Reshaping an antibody interface with thyroglobulin

The starting design is an antibody Fv that sits across a type-1 domain of human thyroglobulin, the precursor of thyroid hormones. All structures and binding effects here are computed estimates that experiments would have to confirm.

Target sequence: PTDCEKQRARMQSLMGSQPAGSTLFVPACTSEGHFLPVQCFNSECYCVDAEGQAIPGTRSAIGKPKKC

Starting design: VH: EVQLLESGGGLVQPGGSLRLSCAASGFTFILRSMSWVRQAPGKGLEWVSSISVLNDKLYYADSVKGRFTISRDNSKNTLYLQMNSLRAEDTAVYYCARGPGTPPLAIHALDVWGQGTTVTVSS VL: QAVLTQPASLSASPGASASLTCTLRSGISVGSHYIYWYQQKPGSPPQYLLRYATDSDKQQGSGVPSRFSGSKDASANAGILLISGLQSEDEADYYCMIYRNKALVFGGGTKLTVL

Predicted complex (target, then binder):
């Protein structure tokens, strides 16, 4: 499995052990297992690089079209 | 309350070894990356090592690669730094610091720091 | 060839503003990095102050007064920490930091004296 797929699986596994209403970031992965170019959490979205790290200056509100 | 408490510092001769511990409380330890940062007497801050969320990745400064090993025991909420082949230039206060839990928000801030533990490497 | 360069010291009067600079090495663009800032008082560990990439992509640390703010000077390839309304408790060492190539890199620090 890729880094994105590993992180996704681990965060999904941890969700079941968290208090109800807890918010955890679960990365979005392509069908090939790479990080999607846009990642969102807590009403904010960022462009990310191949390692899943946010690209500085790319923060935007969720719900707006975002091209990376 | 969120706390980090380092221990295990002391006086050691060059070539010796020490293991530092950092006891964490007040937050979900497994969900945060953790780092060691050191500060030599009268000098600035120097990053030493980090361990990612869920122990997937370990990172080291070039100055310590091959000599230091970062690890964590999530069942004990404890971060470790095994320091081998110690040199005089490793003399410093070693801080434990809490890092980000949710990349890709690109938060690499070290938002909570312990009080530090002093390592002295001297002949 | 330091990755981040900060002046060693800076003095300013109470009530004035101080502008602390963090210059990136030639070849490393300030525009491509978050600049993180920390304050350290004598005998204490550092405290996180804030991070800055752009005016729309920044974060104040928990409990950090709004008189601390970040910016960038692109022509100088530098991050800037602005402290307005200086108070005596602002006398401290200030460090900038970036994340680059899977490492955290600190500047050498600036000692701010409030006189």
């Amino acid at each position: 499995p890729t880094d994105c797929e590993k992180q996704r699986a681990r965060m999904q596994s941890l969700m079941g052990s968290q208090p109800a209403g807890s918010t955890l970031f679960v990365p979005a992965c392509t069908s090939e297992g790479h990080f999607l170019p846009v990642q969102c959490f807590n009403s904010e979205c960022y462009c990310v690089d191949a390692e899943g790290q946010a690209i500085p200056g790319t923060r935007s509100a969720i719900g707006k079209p975002k091209k990376c | 309350e969120v706390q980090l408490l380092e221990s295990g510092g002391g006086l050691v001769q060059p070539g010796g070894s020490l293991r530092l511990s950092c006891a964490a409380s007040g937050f979900t330890f497994i969900l945060r990356s953790m780092s060691w940062v050191r500060q030599a007497p009268g000098k600035g801050l120097e990053w030493v090592s980090s361990i990612s969320v869920l122990n997937d990745k370990l990172y080291y400064a070039d100055s310590v690669k091959g000599r230091f090993t970062i690890s964590r025991d999530n069942s004990k909420n404890t971060l470790y730094l095994q320091m081998n082949s110690l040199r005089a230039e490793d003399t410093a206060v070693y801080y434990c610091a809490r890092g980000p839990g949710t990349p890709p928000l690109a938060i690499h801030a070290l938002d909570v720091w312990g009080q530090g533990t002093t390592v002295t490497v001297s002949s | 060839q330091a990755v981040l360069t900060q002046p060693a010291s800076l003095s300013a009067s109470p009530g004035a503003s101080a502008s602390l600079t963090c210059t990136l090495r030639s070849g490393i663009s300030v525009g491509s990095h978050y600049i993180y800032w920390y304050q350290q008082k004598p005998g204490s560990p550092p405290q996180y102050l804030l991070r800055y990439a752009t005016d729309s992509d920044k974060q104040q640390g928990s409990g950090v007064p709004s008189r601390f703010s970040g910016s960038k000077d692109a022509s100088a390839n530098a991050g800037i920490l602005l402290i307005s309304g200086l108070q005596s408790e602002d006398e401290a060492d200030y460090y900038c930091m970036i994340y680059r190539n899977k490492a955290l890199v600190f500047g050498g620090g600036t000692k701010l004296t409030v006189l």

Numbering is sequential along each chain. In heavy-chain CDR-H2, Leu54 rests on the target helix at Arg10 and Leu14, while Asp56 and Lys57 form salt bridges with target Arg10 and Asp3. CDR-H3 covers target Phe25 and Phe41, and the light chain holds the target loop from Pro56 to Arg59.

The first mutant, heavy-chain T102H, changes a CDR-H3 threonine lying against target Phe25. It appears inconsequential for predicted binding. Histidine hydrogen-bonds to the backbone of target Thr23 and meets Leu24 and Phe41, but neighbouring binder residues lose aromatic contacts, perhaps cancelling the gain. The start remains the working design.

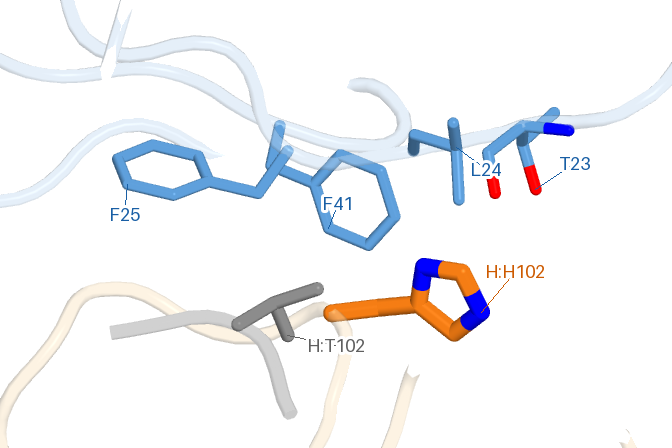
Heavy-chain T102H, with the old side chain gray, the new one orange, and target Thr23, Leu24, Phe25 and Phe41 blue. Each close-up shows one of several predicted models, with close polar atoms joined by dashes; the description keeps to bonds found in a majority of the models.

Next come heavy-chain F29V, D56G, L105I and A106L. Phe29 has no lasting contact, Asp56 pairs with target Arg10, Leu105 covers target Phe41, and Ala106 grazes target Ala54. Once these mutations are made, the modelled interaction is undermined. Leu106 engages target Gln53 and Ala54, but the Arg10 salt bridge and Phe41 packing disappear. No single mutation can be blamed.

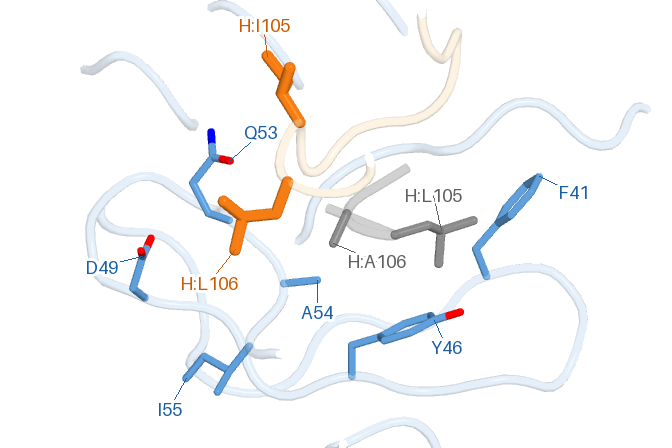
Heavy-chain A106L and L105I near target Phe41, Tyr46, Gln53 and Ala54.

Heavy-chain L105I alone replaces the leucine on target Phe41. Its computed binding outlook is likely neutral. Isoleucine settles against target Phe25, Gln39 and Tyr46, apparently trading one largely aromatic surface for another.

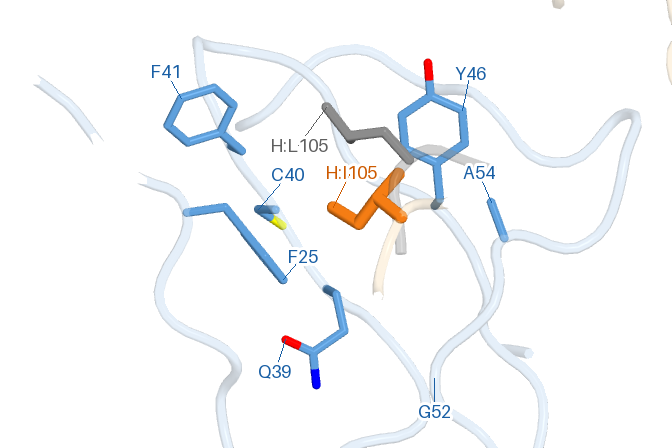
Heavy-chain L105I among target Phe25, Gln39, Phe41 and Tyr46.

Another mutant combines heavy-chain L31Y, S52N, P103T and A106D. Leu31, in CDR-H1, touches target Leu24, while the others make little or no contact. What the set does, basically, is reduce predicted binding. Tyr31 hydrogen-bonds to target Gln18 and Thr103 meets target Phe41, but the antibody shifts and light-chain Ser56 loses its bond to target Arg59. The shift may outweigh the local gains.

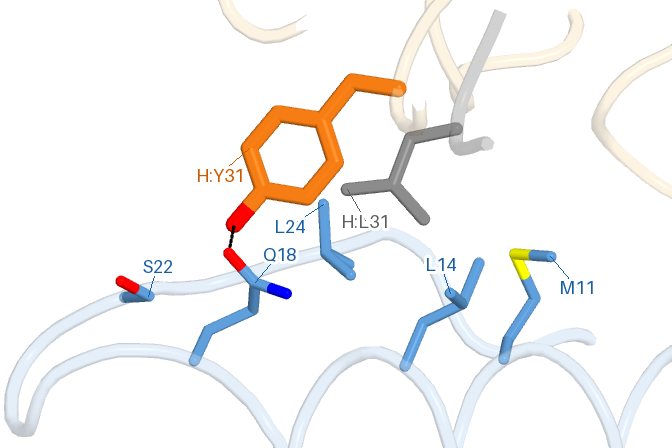
Heavy-chain L31Y beside target Leu14, Gln18 and Leu24.

Heavy-chain F29V shrinks a CDR-H1 residue lying off the interface. Versus the working design, it is predicted to bind equally well. Valine also stays clear of the target, which probably explains the tolerance.

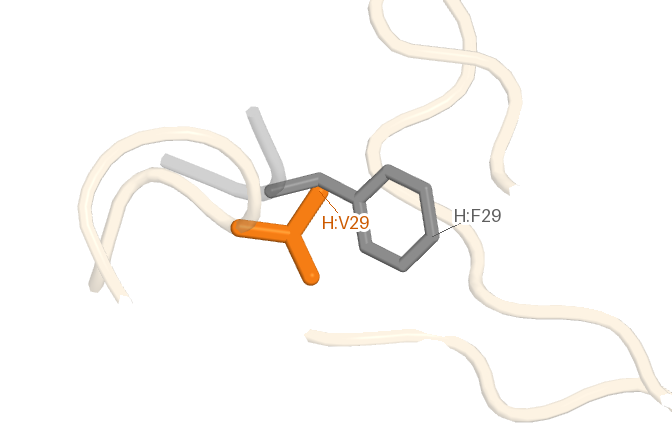
Heavy-chain F29V, with no target residue near enough to draw.

Heavy-chain A106D puts a charge where alanine grazes target Ala54. According to the prediction, the binder is no better or worse at holding the target. Aspartate only brushes target Arg59 and forms no salt bridge, so the opposite charges presumably contribute little.

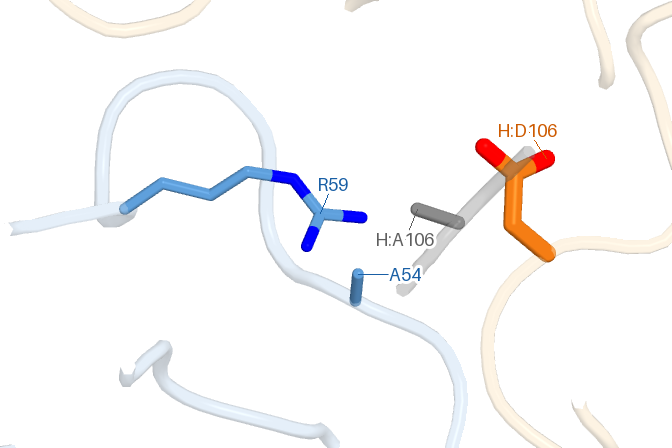
Heavy-chain A106D with target Ala54 and Arg59.

Heavy-chain D56Q removes the charge paired with target Arg10. This appears inconsequential for modelled binding. Glutamine hydrogen-bonds to target Gln7 and the Asp3 backbone, which may compensate for the salt bridge.

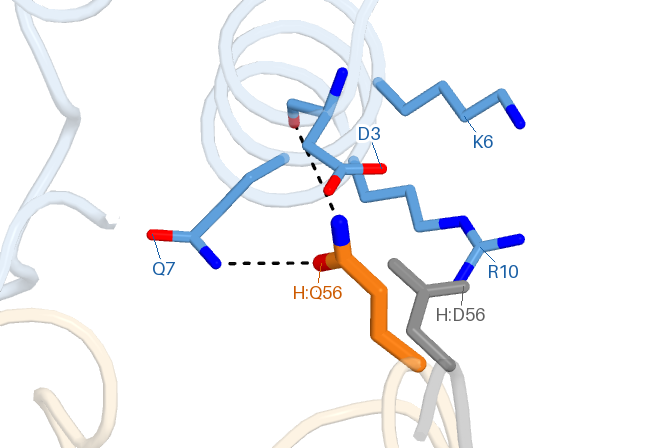
Heavy-chain D56Q near target Asp3, Gln7 and Arg10.

Light-chain H33E alters a CDR-L1 histidine at the edge of target Pro56. Once it is made, the predicted interaction is preserved. Glutamate's contact is just as faint, suggesting a peripheral position.

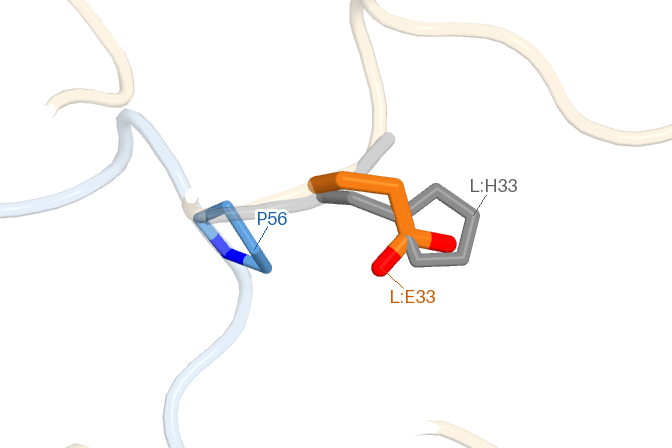
Light-chain H33E beside target Pro56.

Heavy-chain D56G, G99A, L105I and A106L are now made together, still on the starting design. Gly99 has no lasting contact, while the other three meet target Arg10, Phe41 and, faintly, Ala54. The computed binding outlook is likely positive, and this becomes the working design. Ile105 lies on target Gln53, Gly56 skims target Arg10, and neither Ala99 nor Leu106 holds a contact. Elsewhere, heavy-chain Val53 gains a backbone hydrogen bond to target Arg10, and heavy-chain Ile30 and Leu54 reach target Leu14 and Phe25. The benefit may therefore come from resettled loops.

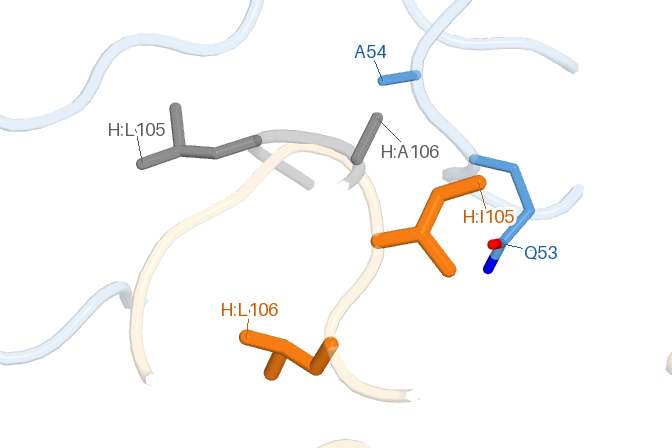
Heavy-chain L105I and A106L near target Gln53 and Ala54, with the old binder laid onto the new pose.

Heavy-chain F29V returns on this background, where Phe29 again lies off the interface. What it does is boost predicted binding slightly, and it is kept. Valine makes no lasting contact, so the contacts do not explain the gain. Notice that this mutant differs from the unfavorable second one only by heavy-chain G99A. Alanine there evidently helps in this combination, perhaps by restricting the flexibility of CDR-H3.

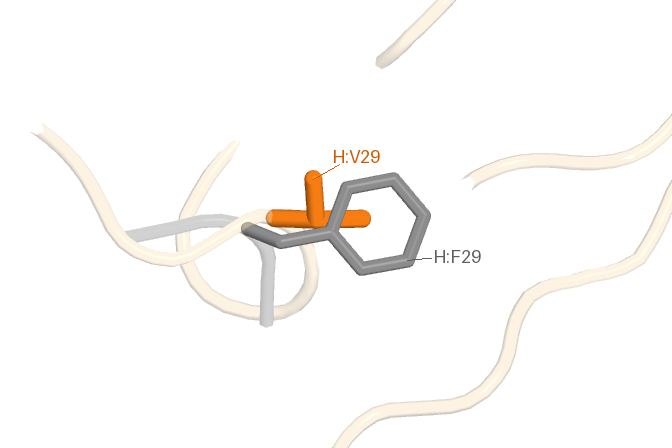
Heavy-chain F29V, with no target residue within drawing range.

Heavy-chain T102L replaces a threonine now resting on target Phe41. Versus the working design, it is expected to bind equally well. Leucine only skims target Phe41 and Asn42, so its extra hydrophobic surface probably goes unused.

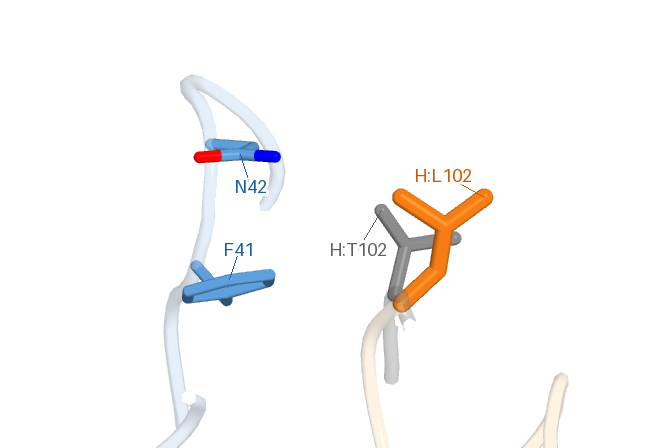
Heavy-chain T102L with target Phe41 and Asn42.

Light-chain Y99L removes a CDR-L3 ring that brushes target Gln53. According to the prediction, the binder holds the target no better or worse. Leucine loses that contact, which seems too slight to matter.

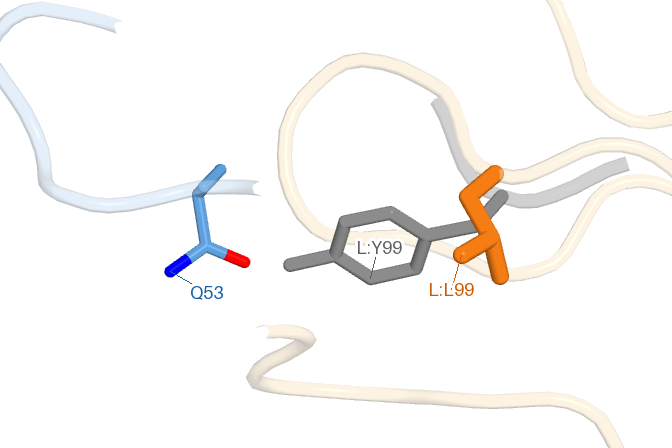
Light-chain Y99L near target Gln53.

Heavy-chain V53I enlarges a valine that touches target Met11 and makes a backbone hydrogen bond to Arg10. It appears inconsequential for computed binding. Isoleucine keeps both contacts and adds target Leu14, suggesting that valine already supplies enough packing.

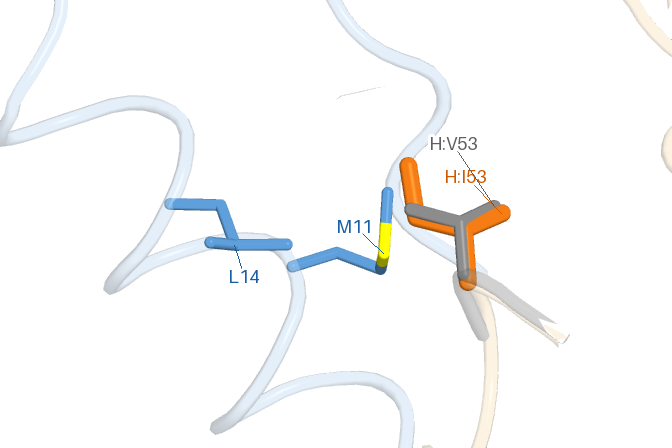
Heavy-chain V53I beside target Met11 and Leu14.

Heavy-chain P103S replaces a proline nestled against target Phe25, Phe41 and Tyr46. Once it is made, the predicted interaction is slightly strengthened, and the mutation joins the working design. Serine retains both phenylalanine contacts, while heavy-chain Ile30, Asn55 and Thr102 pick up target Leu14, Gln7 and Met11. Removing proline's backbone constraint may let the loops fit the helix more closely.

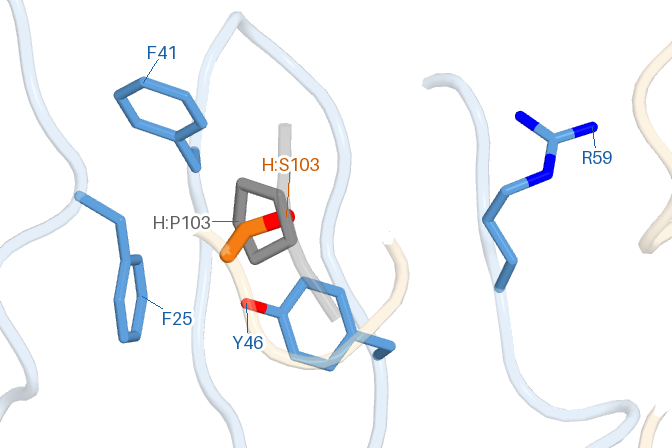
Heavy-chain P103S among target Phe25, Phe41 and Tyr46.

Heavy-chain G56E and S103W are next combined with light-chain T54L and D57Q. Gly56 grazes target Arg10, Ser103 meets target Phe25 and Phe41, and Thr54 brushes target Gly57. Asp57 bonds to the backbone of target Gly57 and Thr58 and pairs with Arg59. The computed binding outlook is strongly negative. The mutant cannot be placed reliably, so its contacts are unknown. Crowding by tryptophan and loss of the aspartate's charge are plausible causes, but neither is isolated.

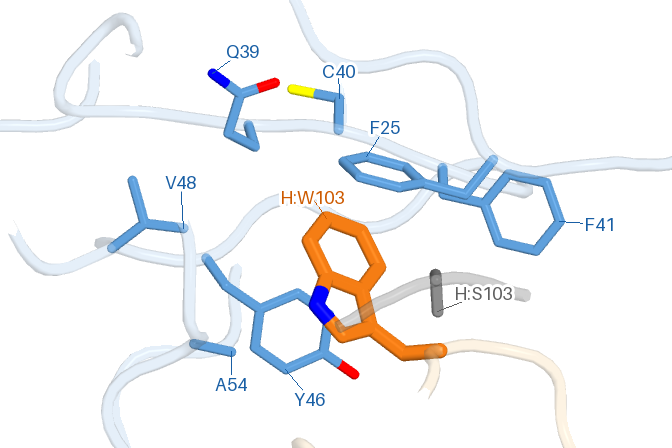
Heavy-chain S103W with target Phe25, Phe41 and Tyr46.

Heavy-chain T102S trims a threonine that now touches target Met11 and bonds to the Phe25 backbone. Basically, it leaves predicted binding as it was. Serine keeps the hydrogen bond without the packing, so the methyl group seems dispensable.

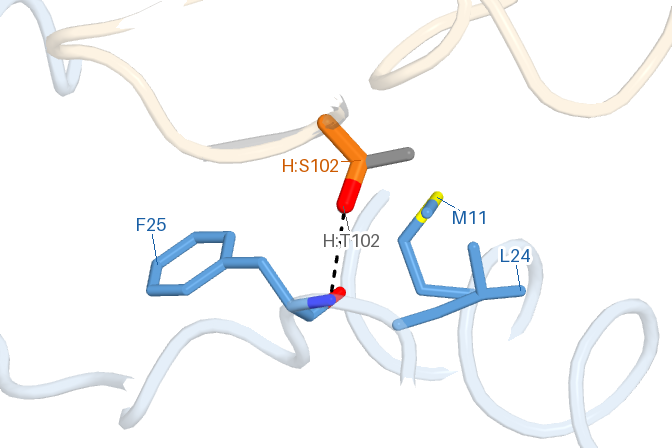
Heavy-chain T102S near target Met11, Leu24 and Phe25.

Heavy-chain H108S replaces a CDR-H3 histidine hydrogen-bonded to target Gln53. Versus the working design, it binds equally well in the model. Serine loses the bond, which may be worth little because water can satisfy the same groups.

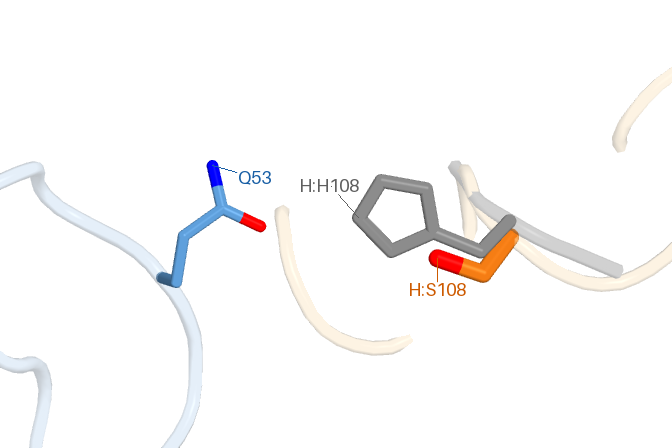
Heavy-chain H108S beside target Gln53.

Heavy-chain S52N, V53I, I105A and L110M come together. Ser52 grazes target Arg10, Val53 holds target Arg10 and Met11, Ile105 covers target Tyr46 and Ala54, and Leu110 has no lasting contact. According to the prediction, the binder's hold is unchanged. Ile53 adds target Leu14, Ala105 keeps only target Tyr46, and Asn52 and Met110 stay clear. Small packing gains and losses probably balance.

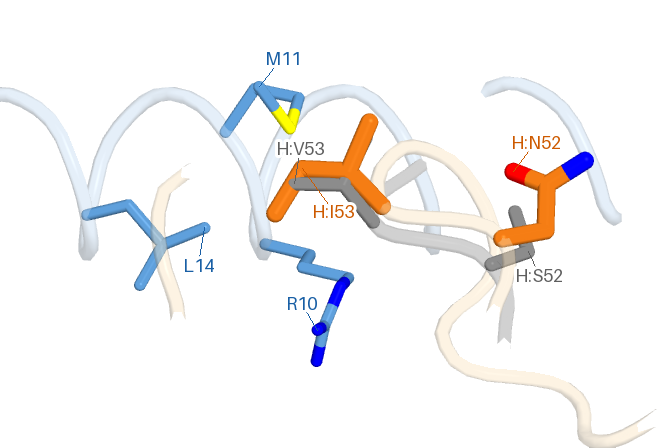
Heavy-chain V53I and S52N near target Arg10, Met11 and Leu14.

The best design overall carries heavy-chain F29V, D56G, G99A, P103S, L105I and A106L. It is predicted to bind far better than the start, with a confidently modelled interface.

Final design: VH: EVQLLESGGGLVQPGGSLRLSCAASGFTVILRSMSWVRQAPGKGLEWVSSISVLNGKLYYADSVKGRFTISRDNSKNTLYLQMNSLRAEDTAVYYCARAPGTSPILIHALDVWGQGTTVTVSS VL: QAVLTQPASLSASPGASASLTCTLRSGISVGSHYIYWYQQKPGSPPQYLLRYATDSDKQQGSGVPSRFSGSKDASANAGILLISGLQSEDEADYYCMIYRNKALVFGGGTKLTVL

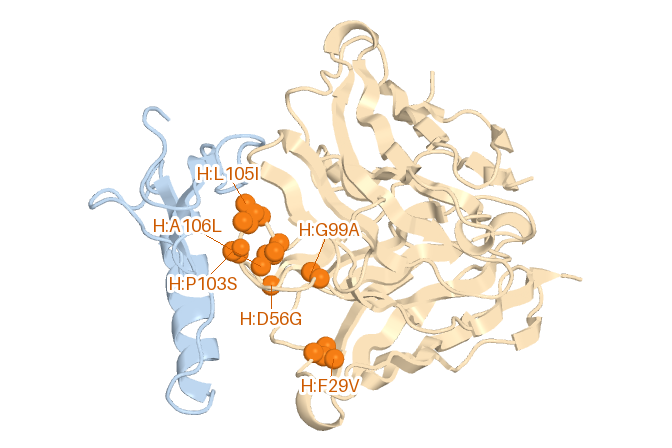
The final complex, with the target pale blue, the binder pale orange and the changed side chains as orange spheres.

The predictions favor a binder that covers three target surfaces. The helix takes aliphatic side chains at heavy-chain 30, 31, 53 and 54, packed around target Met11 and Leu14, plus a backbone hydrogen bond to target Arg10. The aromatic patch of target Phe25, Phe41 and Tyr46 takes the modestly sized heavy-chain Thr102, Ser103, Pro104 and Ile105, with alanine favored over glycine at heavy-chain 99 in this loop. The remaining target loop takes light-chain Tyr34 and Ala53 against its Pro56, and the acidic light-chain Asp57 against its Arg59.

The predictions give no reward for extra bulk at heavy-chain 53 or 102, or for new acids at the rim. They disfavor the combination that puts tryptophan at heavy-chain 103 while neutralizing light-chain Asp57, and the pose-shifting set containing heavy-chain L31Y. They also favor judging mutations in context, since a residue with no target contact can decide whether a whole set helps.